# Reshaping a nanobody against carbonic anhydrase

The starting design is a 118-residue nanobody with no reliably predicted position on its target, a carbonic anhydrase from Actinomycetes. Structures and outcomes alike are computed: a prediction, not an assay, decides each result.

Target: MHHLIEHARTFSEKIADQREEFARLAQGQQPQALFISCSDSRVIPSMFTGARPGDLFELRTAGNIVPPYQGQTACGVAGSLEFAVHALQVPDIILCGHSHCGAVQGLLREQNVQTMPLVRRWLAKAGHRTRPDEPWQTQGLGEDTAAATQRHVLTQLEHLRSYPFIARRLESGRLRLHGWYYTVETGEVLFAVPGARAFRPL

Starting binder: ELQLVESGGGLVQAGGSLTVSCAASGRTISTYALGWSRQAPGKERELVAVILVDGGTFYADTVKGRFTISRDNAKNTLYLQMNSLKPEDTAMYYCAAAEGLLSFFSYWGQGTQVTVSG

The predicted pose of the binder on its target:
């Protein structure tokens, strides 16, 4: 905790040579993309994209889960999507999974999450469980964590398309979707190949 | 707007070869990932092959080693060379395009019928 406090205490001094750039942030934001990623501490989107303040509107959830659209039911994810797409009019959405994802491991192995009822309910929103009233089982993920995480990214992209305000902008060409997979141990970023259900390096 | 028109489909005997083409118009294809999908009667549409902007290719397991996808950016045309054709390859073949590194095809052609007899 001490190092975080000390760096935060002196951050204003550390950016003194960038003061004009930071001062302009008070005038608003026009992010280049909505970046959706896991809350995992090893995933830092601005670091591996080189994004500066104002470049990314970030949405971080356990397991980079985007629930399917549920009409007028409000939640923090749905509100963040609406604000990024409607108010900020971001041109791109990046949905990024990562290697060694604890949420995906929980989807594959109930034992990892059986004592965390809120996590279990959240994982149910990922769209991989066959029935909520049956034994903990996932559908279509396989057993390998890396492959399961990549398939999970594709499912969350389909959930994004279920939002009417996203679907309309995709159809008009004003919005684009990207599926990424970040390897925490190497820094490599893969992208989802259209139609192939496979990923390759950028 | 990017428009895609397939051609070259027809009737061919099992073991034969056929090339289908996709002519693009309205925009150049040089910045697009391109692909072929097919739909047999009573079946869902399935991916056949993809070729990326940098030339990287992906094939469905059912066609790997028999089919070759290629692109000619100067002619604004995508090709699928189909060798060692089987009756199971009988389908409507669709050309598709995705801009840049997008994860979904956004443009589709009308399709060309390939029928493999014998």
């Amino acid at each position: 905790m001490h190092h975080l406090i000390e760096h935060a205490r002196t951050f204003s001094e550390k950016i003194a040579d960038q003061r004009e750039e930071f001062a302009r942030l008070a005038q608003g934001q026009q992010p280049q993309a909505l970046f959706i990623s896991c809350s995992d501490s090893r995933v830092i989107p601005s670091m591996f994209t080189g994004a500066r303040p104002g470049d990314l509107f970030e949405l971080r959830t356990a397991g980079n889960i985007v629930p399917p659209y549920q009409g007028q039911t409000a939640c923090g994810v749905a509100g963040s999507l609406e604000f990024a797409v409607h108010a900020l009019q971001v041109p791109d959405i990046i949905l990024c999974g990562h290697s060694h994802c604890g949420a995906v491991q929980g989807l594959l192995r109930e034992q990892n999450v059986q004592t965390m009822p809120l996590v279990r309910r959240w994982l149910a929103k990922a769209g991989h469980r066959t029935r909520p009233d049956e034994p903990w089982q996932t559908q279509g993920l396989g057993e390998d964590t890396a492959a399961a995480t990549q398939r999970h990214v594709l499912t969350q992209l389909e959930h994004l398309r279920s939002y009417p305000f996203i679907a309309r902008r995709l159809e008009s060409g004003r919005l684009r979707l990207h599926g990424w997979y970040y390897t925490v141990e190497t820094g490599e970023v893969l992208f989802a190949v259209p139609g192939a259900r496979a990923f390759r390096p950028l | 707007e990017l428009q895609l028109v397939e051609s070259g489909g027809g009737l061919v005997q099992a073991g034969g070869s056929l090339t289908v083409s996709c002519a693009a118009s309205g925009r150049t294809i040089s910045t697009y990932a391109l692909g072929w999908s097919r739909q047999a009667p009573g079946k869902e549409r399935e991916l056949v092959a993809v070729i990326l902007v940098d030339g990287g290719t992906f094939y469905a397991d059912t066609v790997k080693g028999r089919f070759t996808i290629s692109r000619d950016n100067a002619k604004n045309t995508l090709y699928l060379q189909m060798n060692s054709l089987k009756p199971e390859d009988t389908a409507m073949y669709y050309c598709a395009a995705a801009e840049g590194l997008l994860s979904f095809f956004s443009y589709w052609g009308q399709g060309t019928q390939v029928t493999v007899s014998g």

Numbering runs sequentially along each chain rather than following an antibody scheme. Each candidate makes substitutions in the best binder so far, called the template, and is compared with it.

## 1. E99P/L102S

Q: Is E99P/L102S, in the CDR3 loop, bad news for binding?

A: No, it is predicted to be very good news, and this becomes the template. The binder now has a defined position, with P99 against target R176 and S102 grazing the nearby surface. Proline may stiffen the loop and serine may relieve crowding, but neither can be credited alone.

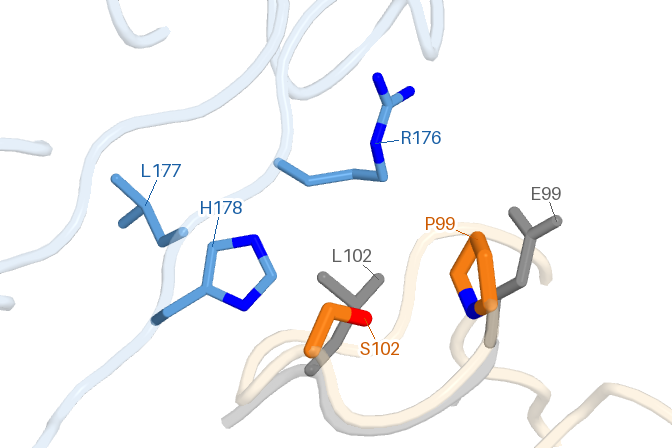
E99P/L102S near target R176, L177 and H178, with old side chains gray, new ones orange and target residues blue. Dashes in these pictures mark polar contacts in a single prediction; the text goes by what most predictions agree on, which may be fewer bonds.

## 2. F105W

Q: Does the F105W candidate bind less or more avidly than the template?

A: About equally, by prediction, so F105 stays. Either ring at this CDR3 position rests on target P194, suggesting that phenylalanine already covers what the small proline offers.

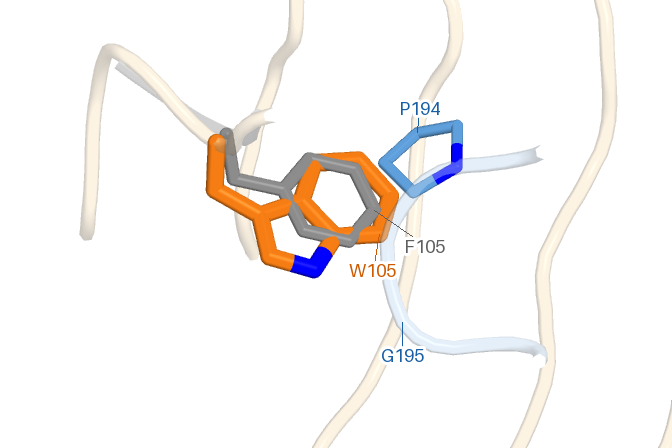
F105W beside target P194 and G195.

## 3. F104Y

Q: Is it true that F104Y leaves binding unaffected?

A: No, predicted binding rises, and Y104 joins the template. Both rings at this CDR3 position lie against target R161 and L170, so the contacts do not explain the gain. The added hydroxyl may suit the partly polar surroundings of the arginine.

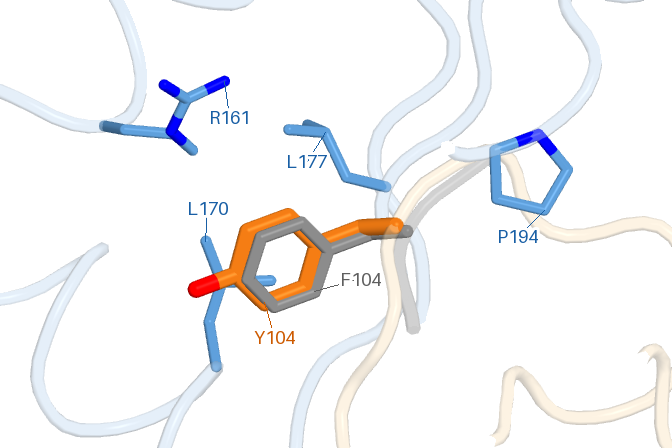
F104Y among target R161, L170, L177 and P194.

## 4. S102G

Q: Does S102G weaken or strengthen binding?

A: It greatly weakens modelled binding, so S102 stays. In the template this CDR3 serine leans on target R176, whereas glycine only skims the surface. Binder Y104 gains a hydrogen bond to target R161, but lost packing and a floppier loop may outweigh it.

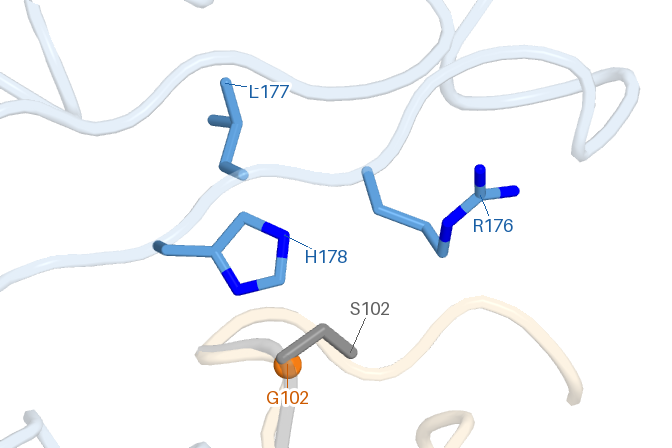
S102G near target R176, L177 and H178.

## 5. S106D

Q: Is the S106D candidate worth pursuing?

A: No, it is predicted to bind worse. The CDR3 serine brushes target L170, E171 and L175, while aspartate only brushes target R176, perhaps leaving its charge without a good partner. Binder F58 and L101 also lose their packing against target A196 and L202, respectively.

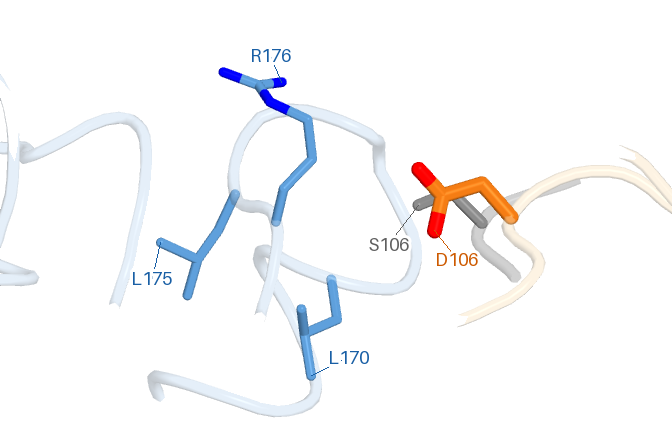
S106D near target L170, L175 and R176.

## 6. L52I/D54W

Q: May I ask whether L52I/D54W, in CDR2, is bad news for binding?

A: Yes, the prediction is much worse, and the template stands. Binder L52 touches target V193 and R200, but isoleucine keeps only the valine. Binder D54 forms a salt bridge with target R200, while tryptophan merely grazes target P201 and L202. Losing hold of the arginine is a plausible cause, though the substitutions are not separated.

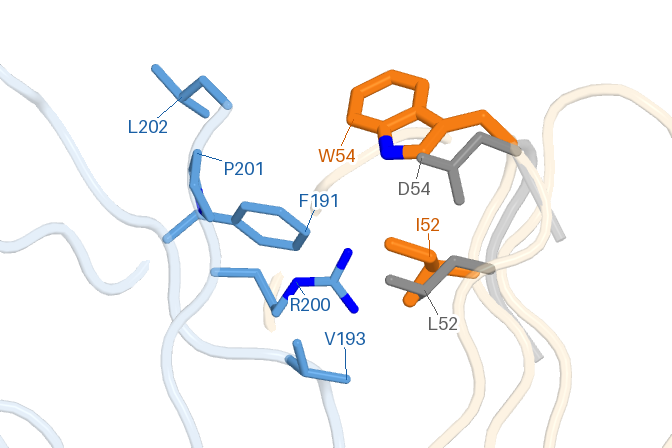
L52I/D54W near target F191, V193, R200, P201 and L202.

## 7. F58D/L101G

Q: Does F58D/L101G bind less or more avidly than the template?

A: Far less avidly in the model, so both are dropped. In CDR2, F58 covers target V193, A196, A198 and R200, a patch aspartate hardly reaches. In CDR3, glycine trades leucine's packing on target F191 and L202 for a backbone hydrogen bond to target H178. Other hydrogen bonds appear, but binder D54 loses its salt bridge. Together the substitutions probably remove too much nonpolar contact.

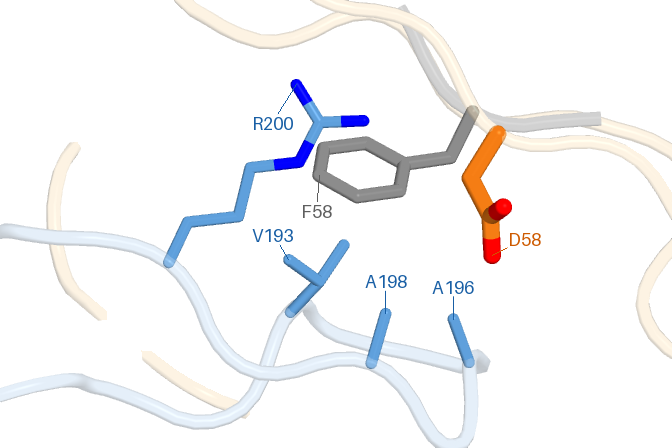
F58D near target V193, A196, A198 and R200.

## 8. S103D

Q: Would S103D leave binding unaffected?

A: No, predicted binding drops sharply, so S103 stays. This CDR3 serine pairs backbone to backbone with target L177, nestles against target H178 and A192, and hydrogen-bonds to the target backbone at G179 and A192. Aspartate keeps only the L177 pairing and A192 packing, although binder S102 and S106 gain hydrogen bonds. The site seems to need a small hydrogen-bond donor, which a carboxylate is not.

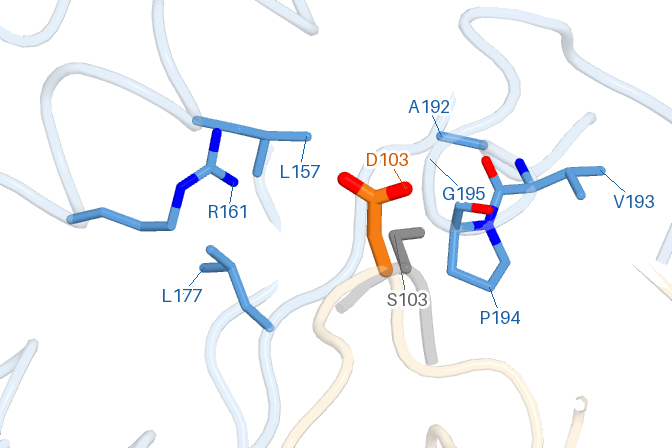
S103D with target residues including R161, L177, A192 and P194.

## 9. L101G

Q: Does L101G alone weaken or strengthen binding?

A: It weakens computed binding, so L101 stays. Leucine's hydrophobic contact with target F191 and L202 gives way to faint touches on target H178 and F191. Binder S102 also swaps packing on target R176 for a hydrogen bond to the target L177 backbone. The drop is smaller than with F58D/L101G, suggesting that F58D adds harm there.

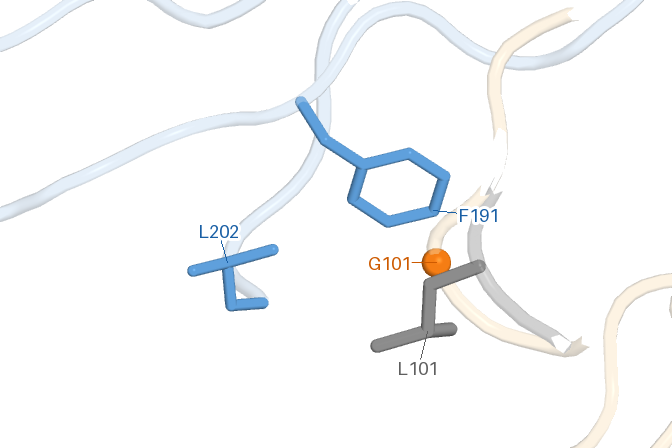
L101G beside target F191 and L202.

## 10. S106N

Q: Is S106N worth pursuing for binding?

A: Yes, it is expected to bind better and becomes the template. Where serine makes only light contact, asparagine hydrogen-bonds to the target backbone at L170 and L175. Its amide reaches farther than serine and, unlike aspartate, can donate hydrogen bonds, which could explain the order of all three.

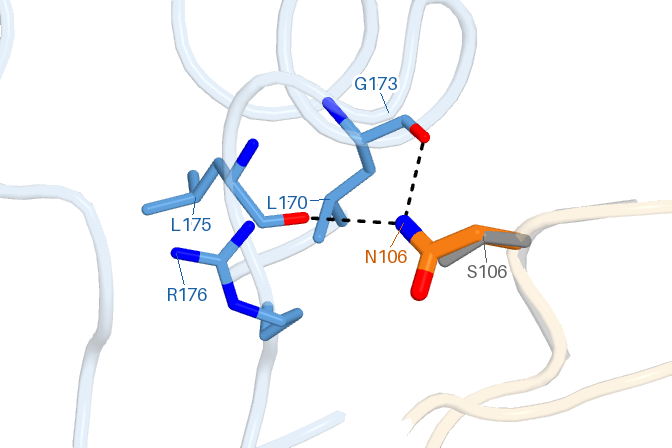
S106N near target L170, G173, L175 and R176.

## 11. Y104K

Q: Is Y104K bad news for binding?

A: Yes, predicted binding falls steeply, so Y104 stays. The ring lies against target R161, L170 and L177. Lysine gains a salt bridge with target E158, but loses the L170 contact and brings a positive charge close to R161. Repulsion and the missing ring probably cost more than the bridge returns.

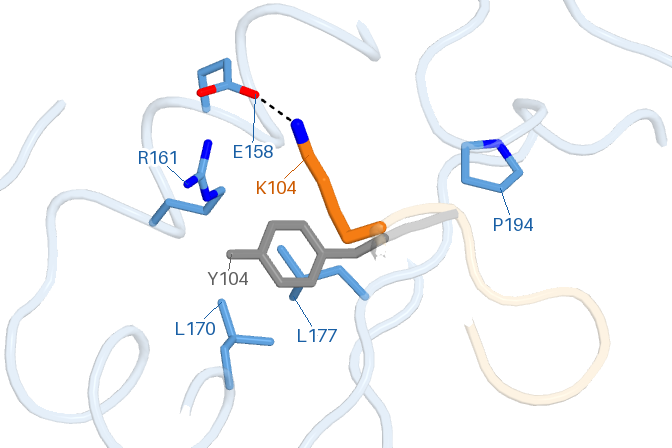
Y104K among target E158, R161, L170, L177 and P194.

## 12. P99E/Y107W

Q: Does the CDR3 candidate P99E/Y107W bind less or more avidly?

A: About equally in the model, so the template stands. Glutamate keeps proline's contact with target R176 and adds a salt bridge. Tryptophan settles on target G173, which tyrosine only grazes, and binder N106 joins it. These contacts bring no net gain, though opposing effects could be cancelling.

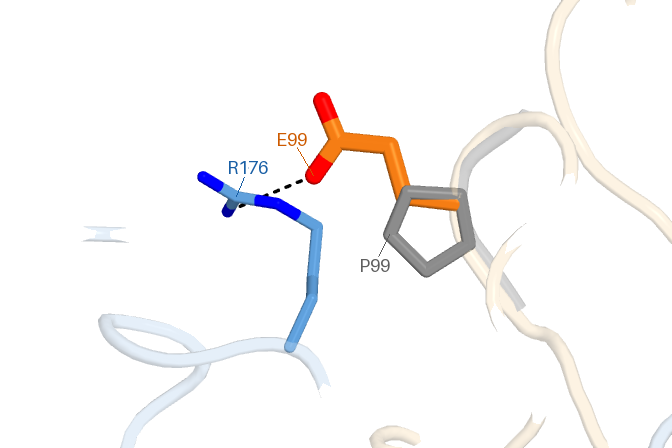
P99E beside target R176.

## 13. L101Y

Q: Is it true that L101Y leaves binding unaffected?

A: Yes, predicted binding is essentially unchanged, and L101 stays. Tyrosine keeps leucine's contact with target F191 but not with target L202. Since glycine does worse, having enough bulk to cover F191 may be what matters.

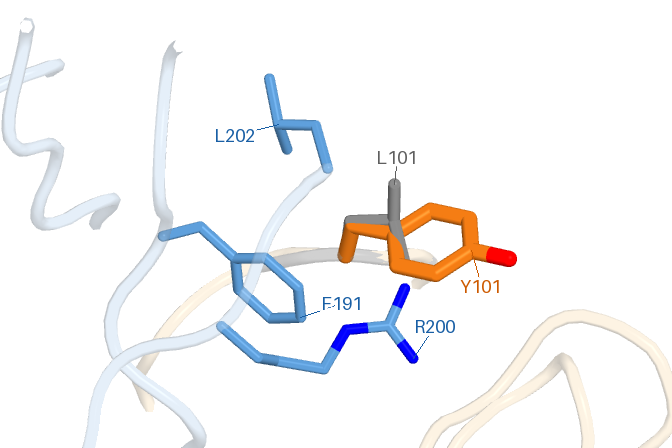
L101Y near target F191, R200 and L202.

## 14. P99G/Y104L

Q: Does P99G/Y104L weaken or strengthen binding?

A: It greatly weakens predicted binding and is set aside. Glycine scarcely reaches target R176, where proline rests, and leucine keeps target R161 but loses tyrosine's contacts with target L170 and L177. Binder L101 and S102 gain hydrogen bonds, while N106 loses its bond to target L175. A looser loop, reduced packing or both could be responsible.

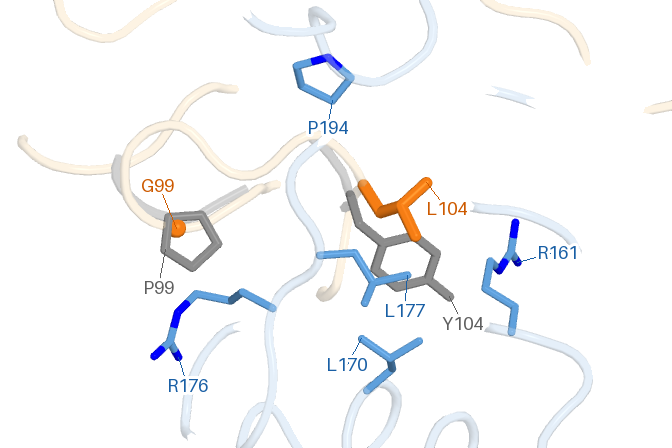
P99G/Y104L among target R161, L170, R176, L177 and P194.

## 15. F58V

Q: Is the F58V candidate worth pursuing?

A: Not for binding, which is predicted to hold steady, so F58 stays. Valine keeps target V193 but gives up the ring's contacts with target A196, A198 and R200, and binder L52 also leaves that arginine. Nonpolar contact with V193, which aspartate lacks, may be enough.

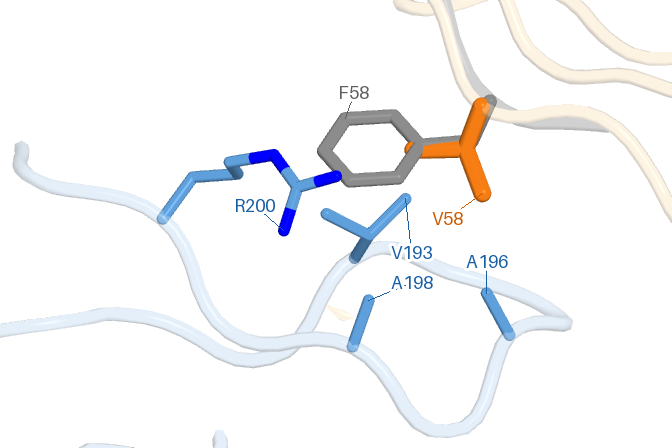
F58V near target V193, A196, A198 and R200.

## The best design and what the target wants

Candidate 10 is the best overall. It carries E99P/L102S/F104Y/S106N and is predicted to bind far better than the start, with a confidently modelled interface.

Final binder: ELQLVESGGGLVQAGGSLTVSCAASGRTISTYALGWSRQAPGKERELVAVILVDGGTFYADTVKGRFTISRDNAKNTLYLQMNSLKPEDTAMYYCAAAPGLSSYFNYWGQGTQVTVSG

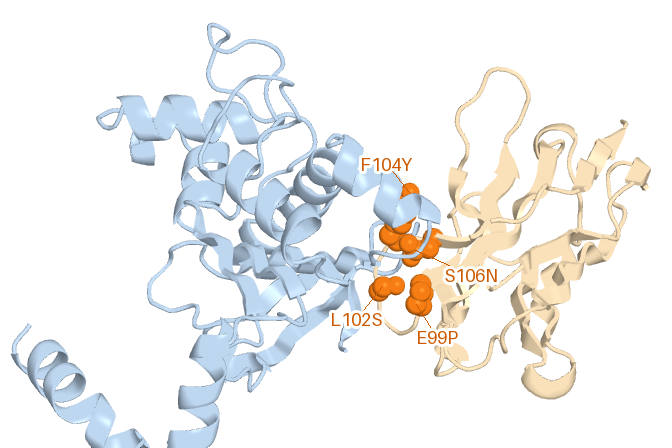
The final complex, with the target pale blue, the binder pale orange and side chains that differ from the start as orange spheres.

The predictions favor a CDR3 that meets the target's backbone with neutral hydrogen-bond donors, serine at 103 and asparagine at 106. Around these, they favor tyrosine at 104 against target R161, L170 and L177, an aromatic ring at 105 on target P194, and leucine or tyrosine at 101 on target F191. Binder P99 and S102 help as a pair, although glutamate at 99 is tolerated alongside Y107W.

In CDR2, the predictions favor a nonpolar side chain at 58 on target V193, and keeping binder L52 and D54 together around target R200.

They disfavor glycine at binder positions 101 and 102, aspartate at 103, 106 and probably 58, lysine at 104, and the P99G/Y104L pair. An extra salt bridge or hydrogen bond is no guarantee of better predicted binding, especially when packing is lost along the way.